User: The target is a polymerase nucleotidyl transferase domain-containing protein from Caldiarchaeum subterraneum: MREARRRREIFQNLQHYLQKIKEAVKQLDNEARLYLFGSAARGDHIYASDVDILIVTKLHPAHVIAYLRELGFDEPFEFHVAWGERAEMYLKSADKIVEL

The starting nanobody is: QVQLQESGGGLVQPGGSLRLSCAASGLTGRVYVMSWYRQAPGKERELVATTLSRGSLTQYADSVKGRFTISRDNAKNTVSLQMNSLKPEDTAVYYCNLFEGAGGDFESYWGQGTQVTVSS

Modelled complex:
């Protein structure tokens, strides 16, 4: 019940939370790049969907994800942290991607 | 209004130690993350250490691992940085940072900084 209300709040205010995520990540690594992909990037998401975010950074993925979870960016956010060739594979394979 | 006050900076010889402290006041929400950053002349500000309130997870920049230790006292809203085996490359202004708020709706706050100089 509280989780469904939280998801609705996030999706109804998605741009606000995306900006906060970007702000938080840029504080860790000012050179990081962030991208929205998946159903949210295509504009066809529903409240049961994930919000898939690619974070391109040399920082360790587990550290970045723990930091974001501590700040309250839980579901529906799904964070993908990558660098170099792995990051390029995400960027090339996604059908729709939006830089944040 | 949230205010951060750093202390403990100074001049020290290579191999020496310093302990930085940061006290937060004016808090109205929950403090989630407390961190230390540093900025050397002509360089970008960089993360030194971060500590999370839940799970007691800590992170360090590779350049300081094994030499620096971050700790926090949630009751006093204080974060400290124990800096051992200091090197000239550690010379910088050190800034305290915290995130305060709720559920992804936070604000970031910075102290004014404290100078650390490592020189013979």
């Amino acid at each position: 019940m509280r989780e469904a209300r939280r998801r609705r709040e996030i999706f109804q205010n998605l741009q606000h939370y995306l900006q906060k995520i970007k702000e938080a990540v840029k504080q860790l690594d000012n050179e990081a790049r962030l991208y929205l992909f998946g159903s949210a990037a295509r504009g066809d998401h529903i409240y049961a969907s994930d919000v898939d975010i690619l974070i391109v950074t040399k920082l360790h993925p587990a550290h970045v994800i723990a930091y974001l979870r501590e700040l309250g960016f839980d579901e529906p956010f799904e964070f993908h942290v990558a660098w170099g060739e792995r990051a390029e594979m995400y960027l090339k394979s996604a059908d729709k991607i939006v830089e944040l | 209004q949230v205010q951060l006050q750093e202390s403990g900076g100074g001049l020290v010889q290579p191999g020496g130690s310093l302990r930085l402290s940061c006290a937060a006041s004016g808090l109205t929400g929950r403090v989630y993350v407390m961190s230390w950053y540093r900025q050397a002349p002509g360089k970008e500000r960089e993360l030194v250490a971060t500590t999370l309130s839940r799970g007691s997870l800590t992170q360090y920049a590779d350049s300081v691992k094994g030499r620096f230790t971050i700790s926090r006292d949630n009751a006093k809203n204080t974060v400290s940085l124990q800096m051992n085996s200091l090197k000239p490359e550690d010379t910088a202004v050190y800034y305290c940072n915290l995130f305060e708020g709720a559920g992804g709706d936070f604000e970031s706050y910075w102290g004014q900084g404290t100078q650390v100089t490592v020189s013979s």

How does it sit?

Reply: Every structure and binding effect here is computed, not measured. Numbering is sequential along each chain.

The binder lies across the target's helices. Its V33 in CDR1 and L52 in CDR2 rest against target Y67, while its S53 and R54 engage E70. In CDR3, F99 and F106 meet target L71, and N97 and S108 hydrogen-bond to Q27, as does framework Y37.

User: Evaluate V33→T with F106→V: better binder, worse binder, or equivalent?

Reply: A far worse binder, by prediction. In the baseline, V33 touches target Y67 and L71, and F106 touches K20, L71 and F73. This candidate has no reliable placement. Both edits reduce hydrophobic surface, and either could be responsible.

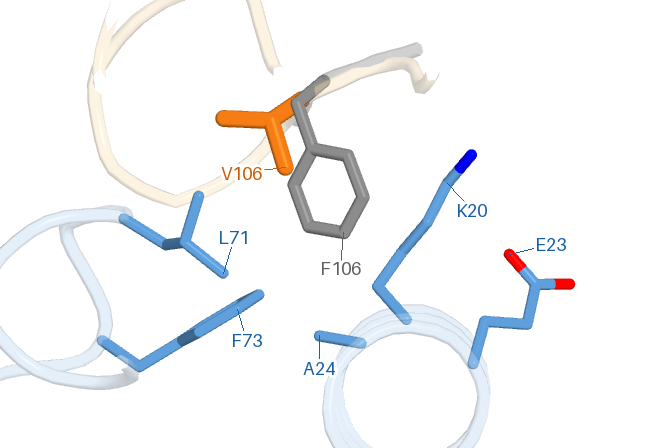
F106→V near target K20, L71 and F73, with the old side chain gray, the new one orange and target residues blue. Each close-up shows one of several predicted models, with close polar atoms joined by dashes; the text goes by what most predictions agree on, which may be fewer bonds.

User: Explain what F99→M does to binding.

Reply: It is predicted to enhance binding, and becomes the baseline. Methionine keeps the ring's contacts with target A24, Q27 and L71 and adds Y67. A flexible hydrophobic chain probably fits better between these helices.

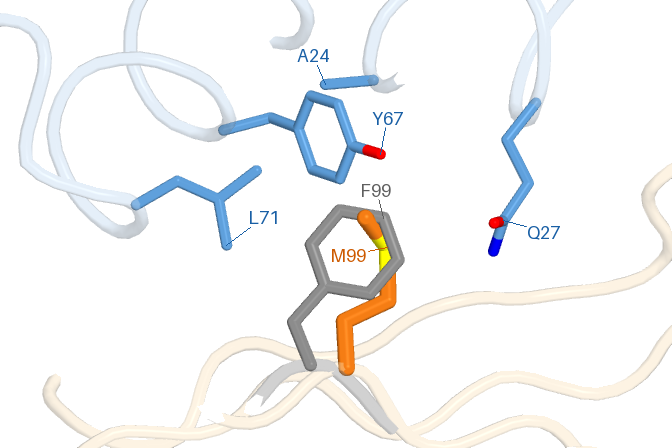
F99→M with target A24, Q27, Y67 and L71.

User: How would V33→P change the interaction?

Reply: It likely wouldn't change the predicted binding, so the baseline stays. Valine now touches target Y67 and E70; proline keeps both and adds L71. Either compact, nonpolar residue seems to suit the spot.

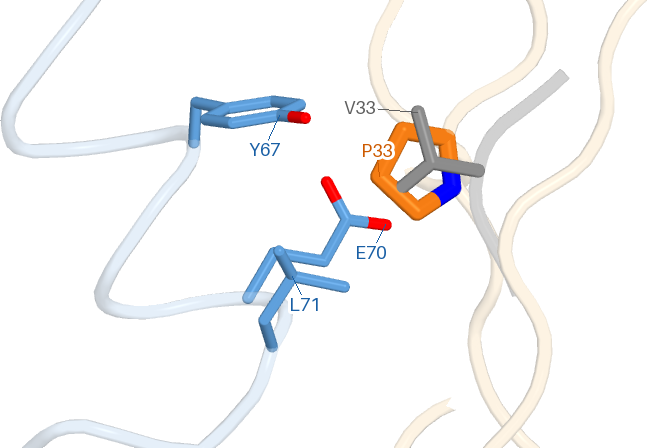
V33→P with target Y67, E70 and L71.

User: What's the verdict on L52→K?

Reply: Unfavourable, with much weaker predicted binding. Leucine lies against target A66, Y67 and E70. Lysine forms a salt bridge with E70, but leaves A66, the binder shifts, and its S53 loses the hydrogen bonds to E70. The charge pair apparently cannot repay those losses.

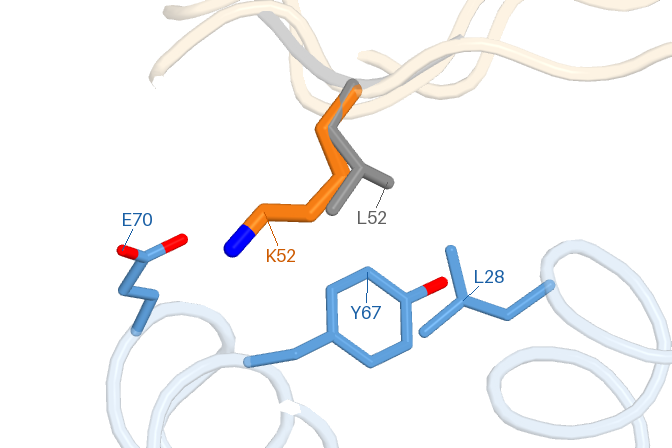
L52→K with target L28, Y67 and E70, the old binder overlaid on the new pose.

User: Assume F106→E were introduced. Is binding predicted to drop?

Reply: Yes, sharply. Phenylalanine nestles among target K20, E23, A24, L71 and F73; with glutamate, no dependable complex emerges. A negative charge probably suits this largely nonpolar patch poorly, even with K20 nearby.

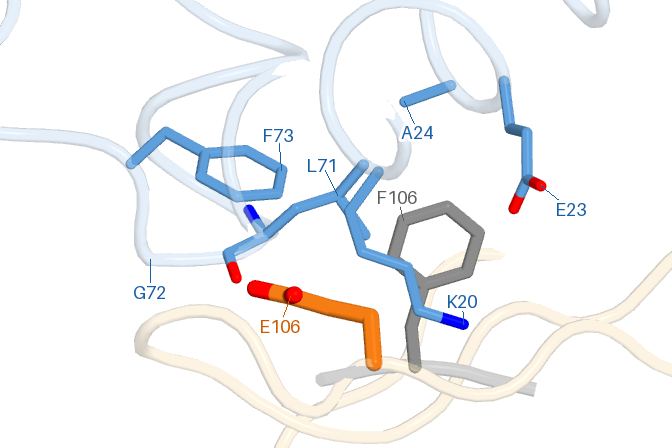
F106→E with target K20, E23, A24, L71 and F73.

User: Evaluate F106→H: better, worse, or equivalent?

Reply: Far worse in the prediction, again without a trustworthy pose. Histidine is aromatic but smaller and more polar, suggesting that target L71 and F73 need more hydrophobic surface than it offers.

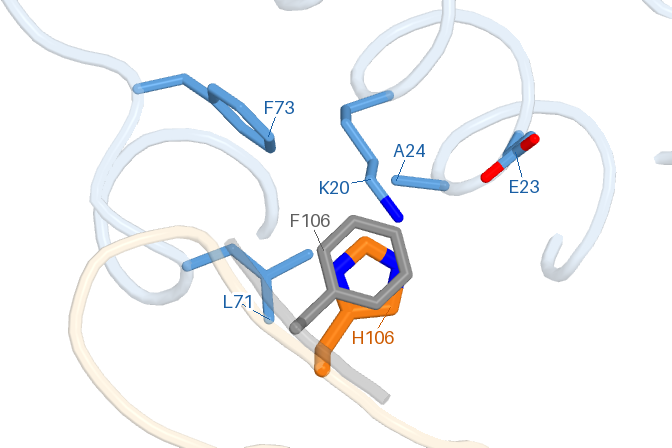
F106→H with target K20, A24, L71 and F73.

User: Explain what S108→E does.

Reply: It is predicted to impair binding severely. Serine hydrogen-bonds to target Q27, whereas the glutamate candidate cannot be placed with confidence. Several binder residues converge on Q27, so a longer, charged chain may not fit.

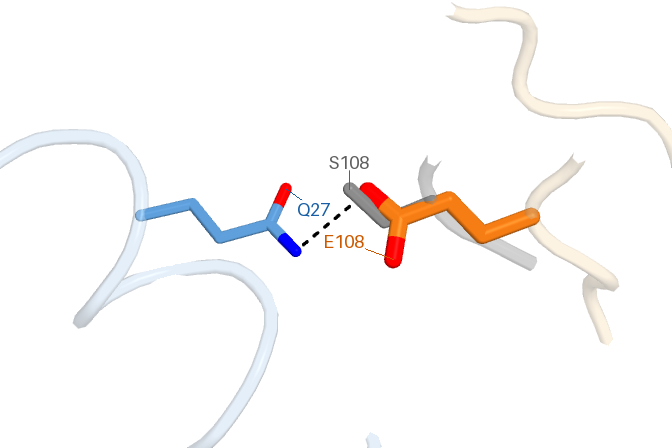
S108→E with target Q27.

User: How would G104→Q with D105→A change the interaction?

Reply: They are expected to weaken it greatly. In the baseline, G104 makes a backbone hydrogen bond with target L71, and D105 bonds to H16. The candidate has no credible pose, so neither edit can be singled out.

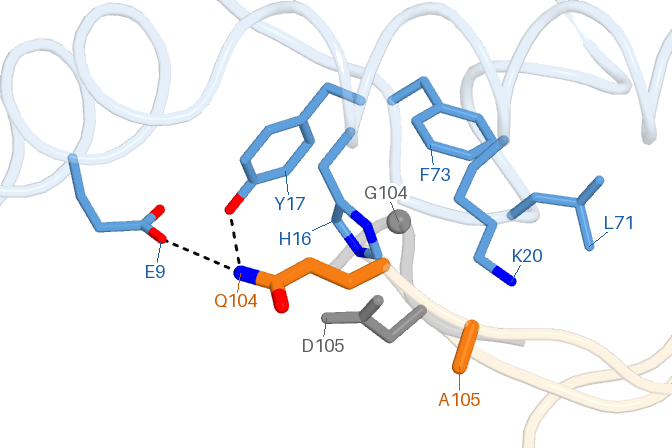
G104→Q and D105→A with target H16, Y17, K20, L71 and F73.

User: What's the verdict on D105→M?

Reply: Neutral: predicted binding is about unchanged, and the baseline stands. The hydrogen bond to target H16 gives way to nonpolar contact with H16 and Y17, so aspartate itself seems dispensable.

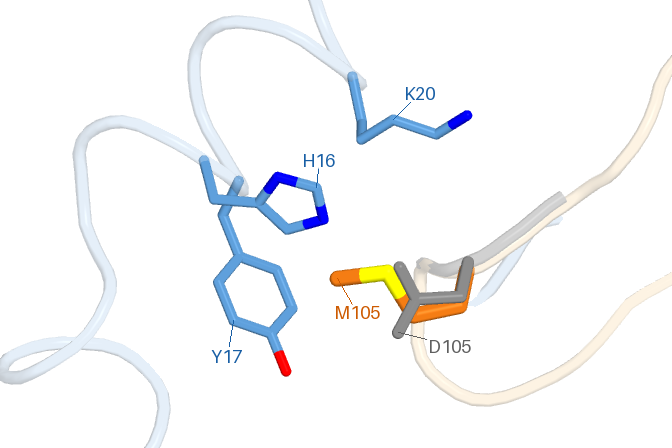
D105→M with target H16, Y17 and K20.

User: Assume V33→P and G104→Y were introduced. Is binding predicted to drop?

Reply: No, it's predicted to rise, and both enter the baseline. Proline touches target Y67 and L71. Glycine's backbone bond to L71 goes, but tyrosine reaches R6, I10, Y17, F73 and F77 and hydrogen-bonds to D74 and the E75 backbone. Since V33→P alone is neutral, the gain probably comes from a ring that offers both hydrophobic surface and a hydroxyl.

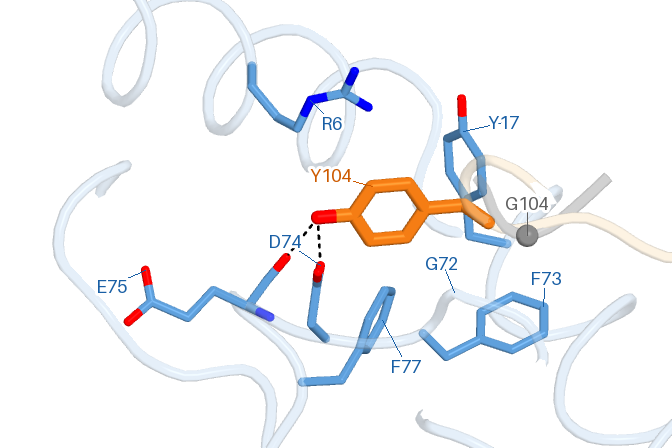
G104→Y with target R6, Y17, F73, D74, E75 and F77.

User: Evaluate T50→S: better, worse, or equivalent?

Reply: A better binder by prediction, and the new baseline. Threonine simply rests against target H63, while serine hydrogen-bonds to it, and binder L57 gains contact with A62. Dropping the methyl may let the hydroxyl orient more favourably.

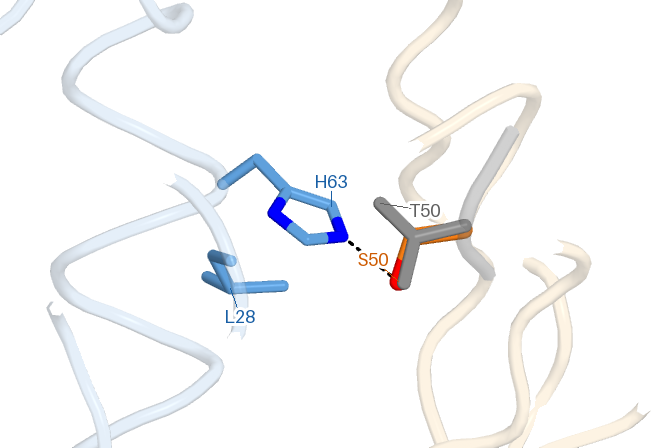
T50→S with target L28 and H63.

User: Explain what L57→W with D105→G does.

Reply: The pair badly impairs predicted binding. Leucine touches target A62 and H63; tryptophan keeps only A62. Glycine forfeits the salt bridge D105 now makes with target K20. Binder S50 also loses its bond to H63, and Y104 slips from R6 and I10. Bulk in CDR2, a looser CDR3, or both could be responsible.

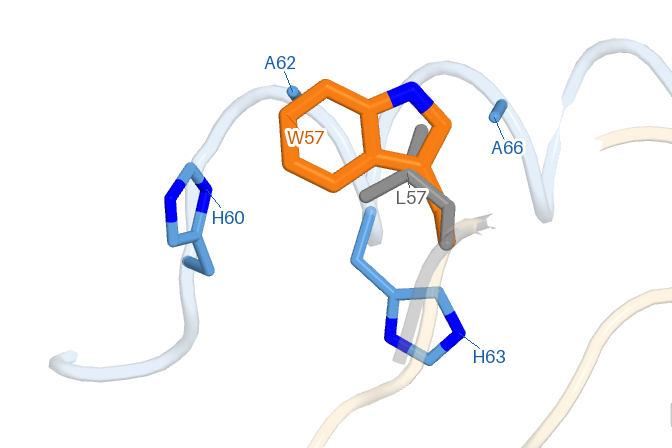
L57→W with target H60, A62, H63 and A66.

User: How would G29→F with A102→M change the interaction?

Reply: They would strengthen it, as modelled, and both join the baseline. Position 29 makes no lasting target contact either way, and 102 only grazes target L71 before and after. Binder D105 settles against K20, while Y104 loses its bond to D74. These contacts don't explain the gain.

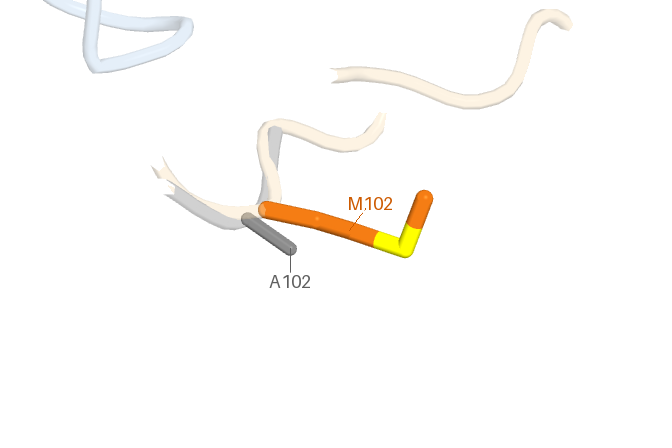
A102→M, with no target residue close enough to be drawn.

User: What's the verdict on T51→N with Y104→W?

Reply: Unfavourable, with weaker predicted binding, so the baseline holds. Either residue at 51 only brushes target H63. Tryptophan keeps most of tyrosine's contacts but lacks its hydrogen bonds to the backbone of target G72 and E75, and binder P33 loses L71. The missing bonds may matter, though T51→N could contribute.

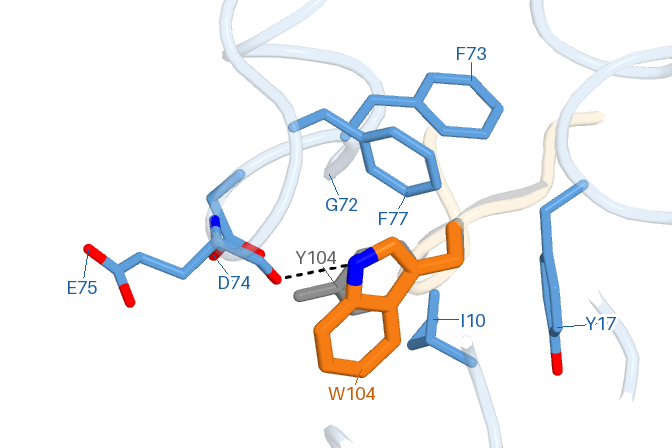
Y104→W with target I10, Y17, G72, F73, E75 and F77.

User: Assume S50→K and S53→R were introduced. Is binding predicted to drop?

Reply: Yes, steeply. The serines hydrogen-bond to target H63 and E70 respectively, and without them no convincing pose remains. Long, positive chains may crowd these close contacts, but the two effects can't be separated.

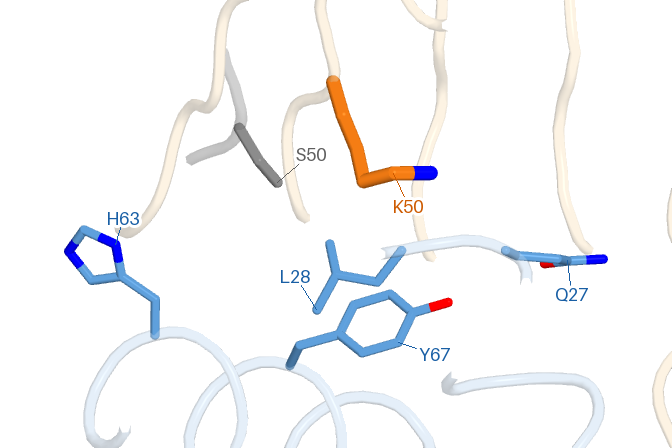
S50→K with target Q27, L28, H63 and Y67.

User: Evaluate G103→R with F106→W: better, worse, or equivalent?

Reply: Equivalent in the prediction, so neither is kept. Glycine skims target L71 and G72, whereas arginine brings its charge near the similarly positive R6. Tryptophan retains phenylalanine's contacts and hydrogen-bonds to the K20 backbone. A large hydrophobic ring seems acceptable at 106, though the edits may offset each other.

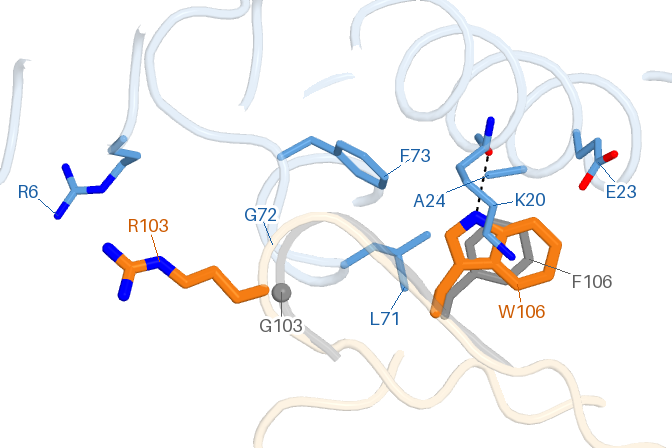
G103→R and F106→W with target R6, K20, E23, A24, L71 and F73.

User: Which design is best overall, and what does this target want?

Reply: The best carries G29→F, V33→P, T50→S, F99→M, A102→M and G104→Y. It is predicted to bind far better than the start, with a confidently modelled interface.

Its sequence is: QVQLQESGGGLVQPGGSLRLSCAASGLTFRVYPMSWYRQAPGKERELVASTLSRGSLTQYADSVKGRFTISRDNAKNTVSLQMNSLKPEDTAVYYCNLMEGMGYDFESYWGQGTQVTVSS

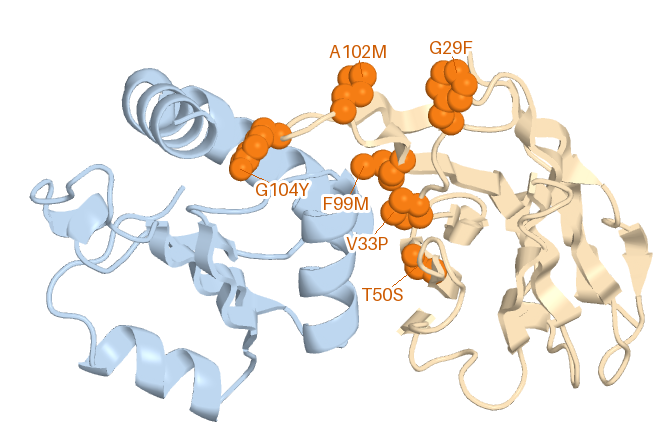
The final complex, with the target pale blue, the binder pale orange and side chains that differ from the start as orange spheres.

The predictions favor hydrophobic cover for target Y67 and L71: a compact residue at binder 33, leucine at 52 and methionine at 99. They favor a large hydrophobic ring at 106, against target A24, L71 and F73, and tyrosine at 104, reaching I10, Y17 and F77 while bonding to the E75 backbone. Small hydrogen-bonding serines suit binder 50, 53 and 108, facing target H63, E70 and Q27. Position 105 tolerates aspartate or methionine.

They disfavor lysine at 52, glutamate at 108, and glutamate or histidine at 106. Long, positive chains at 50 and 53, and tryptophan at 57 or 104, also look risky, though that evidence comes only from paired edits.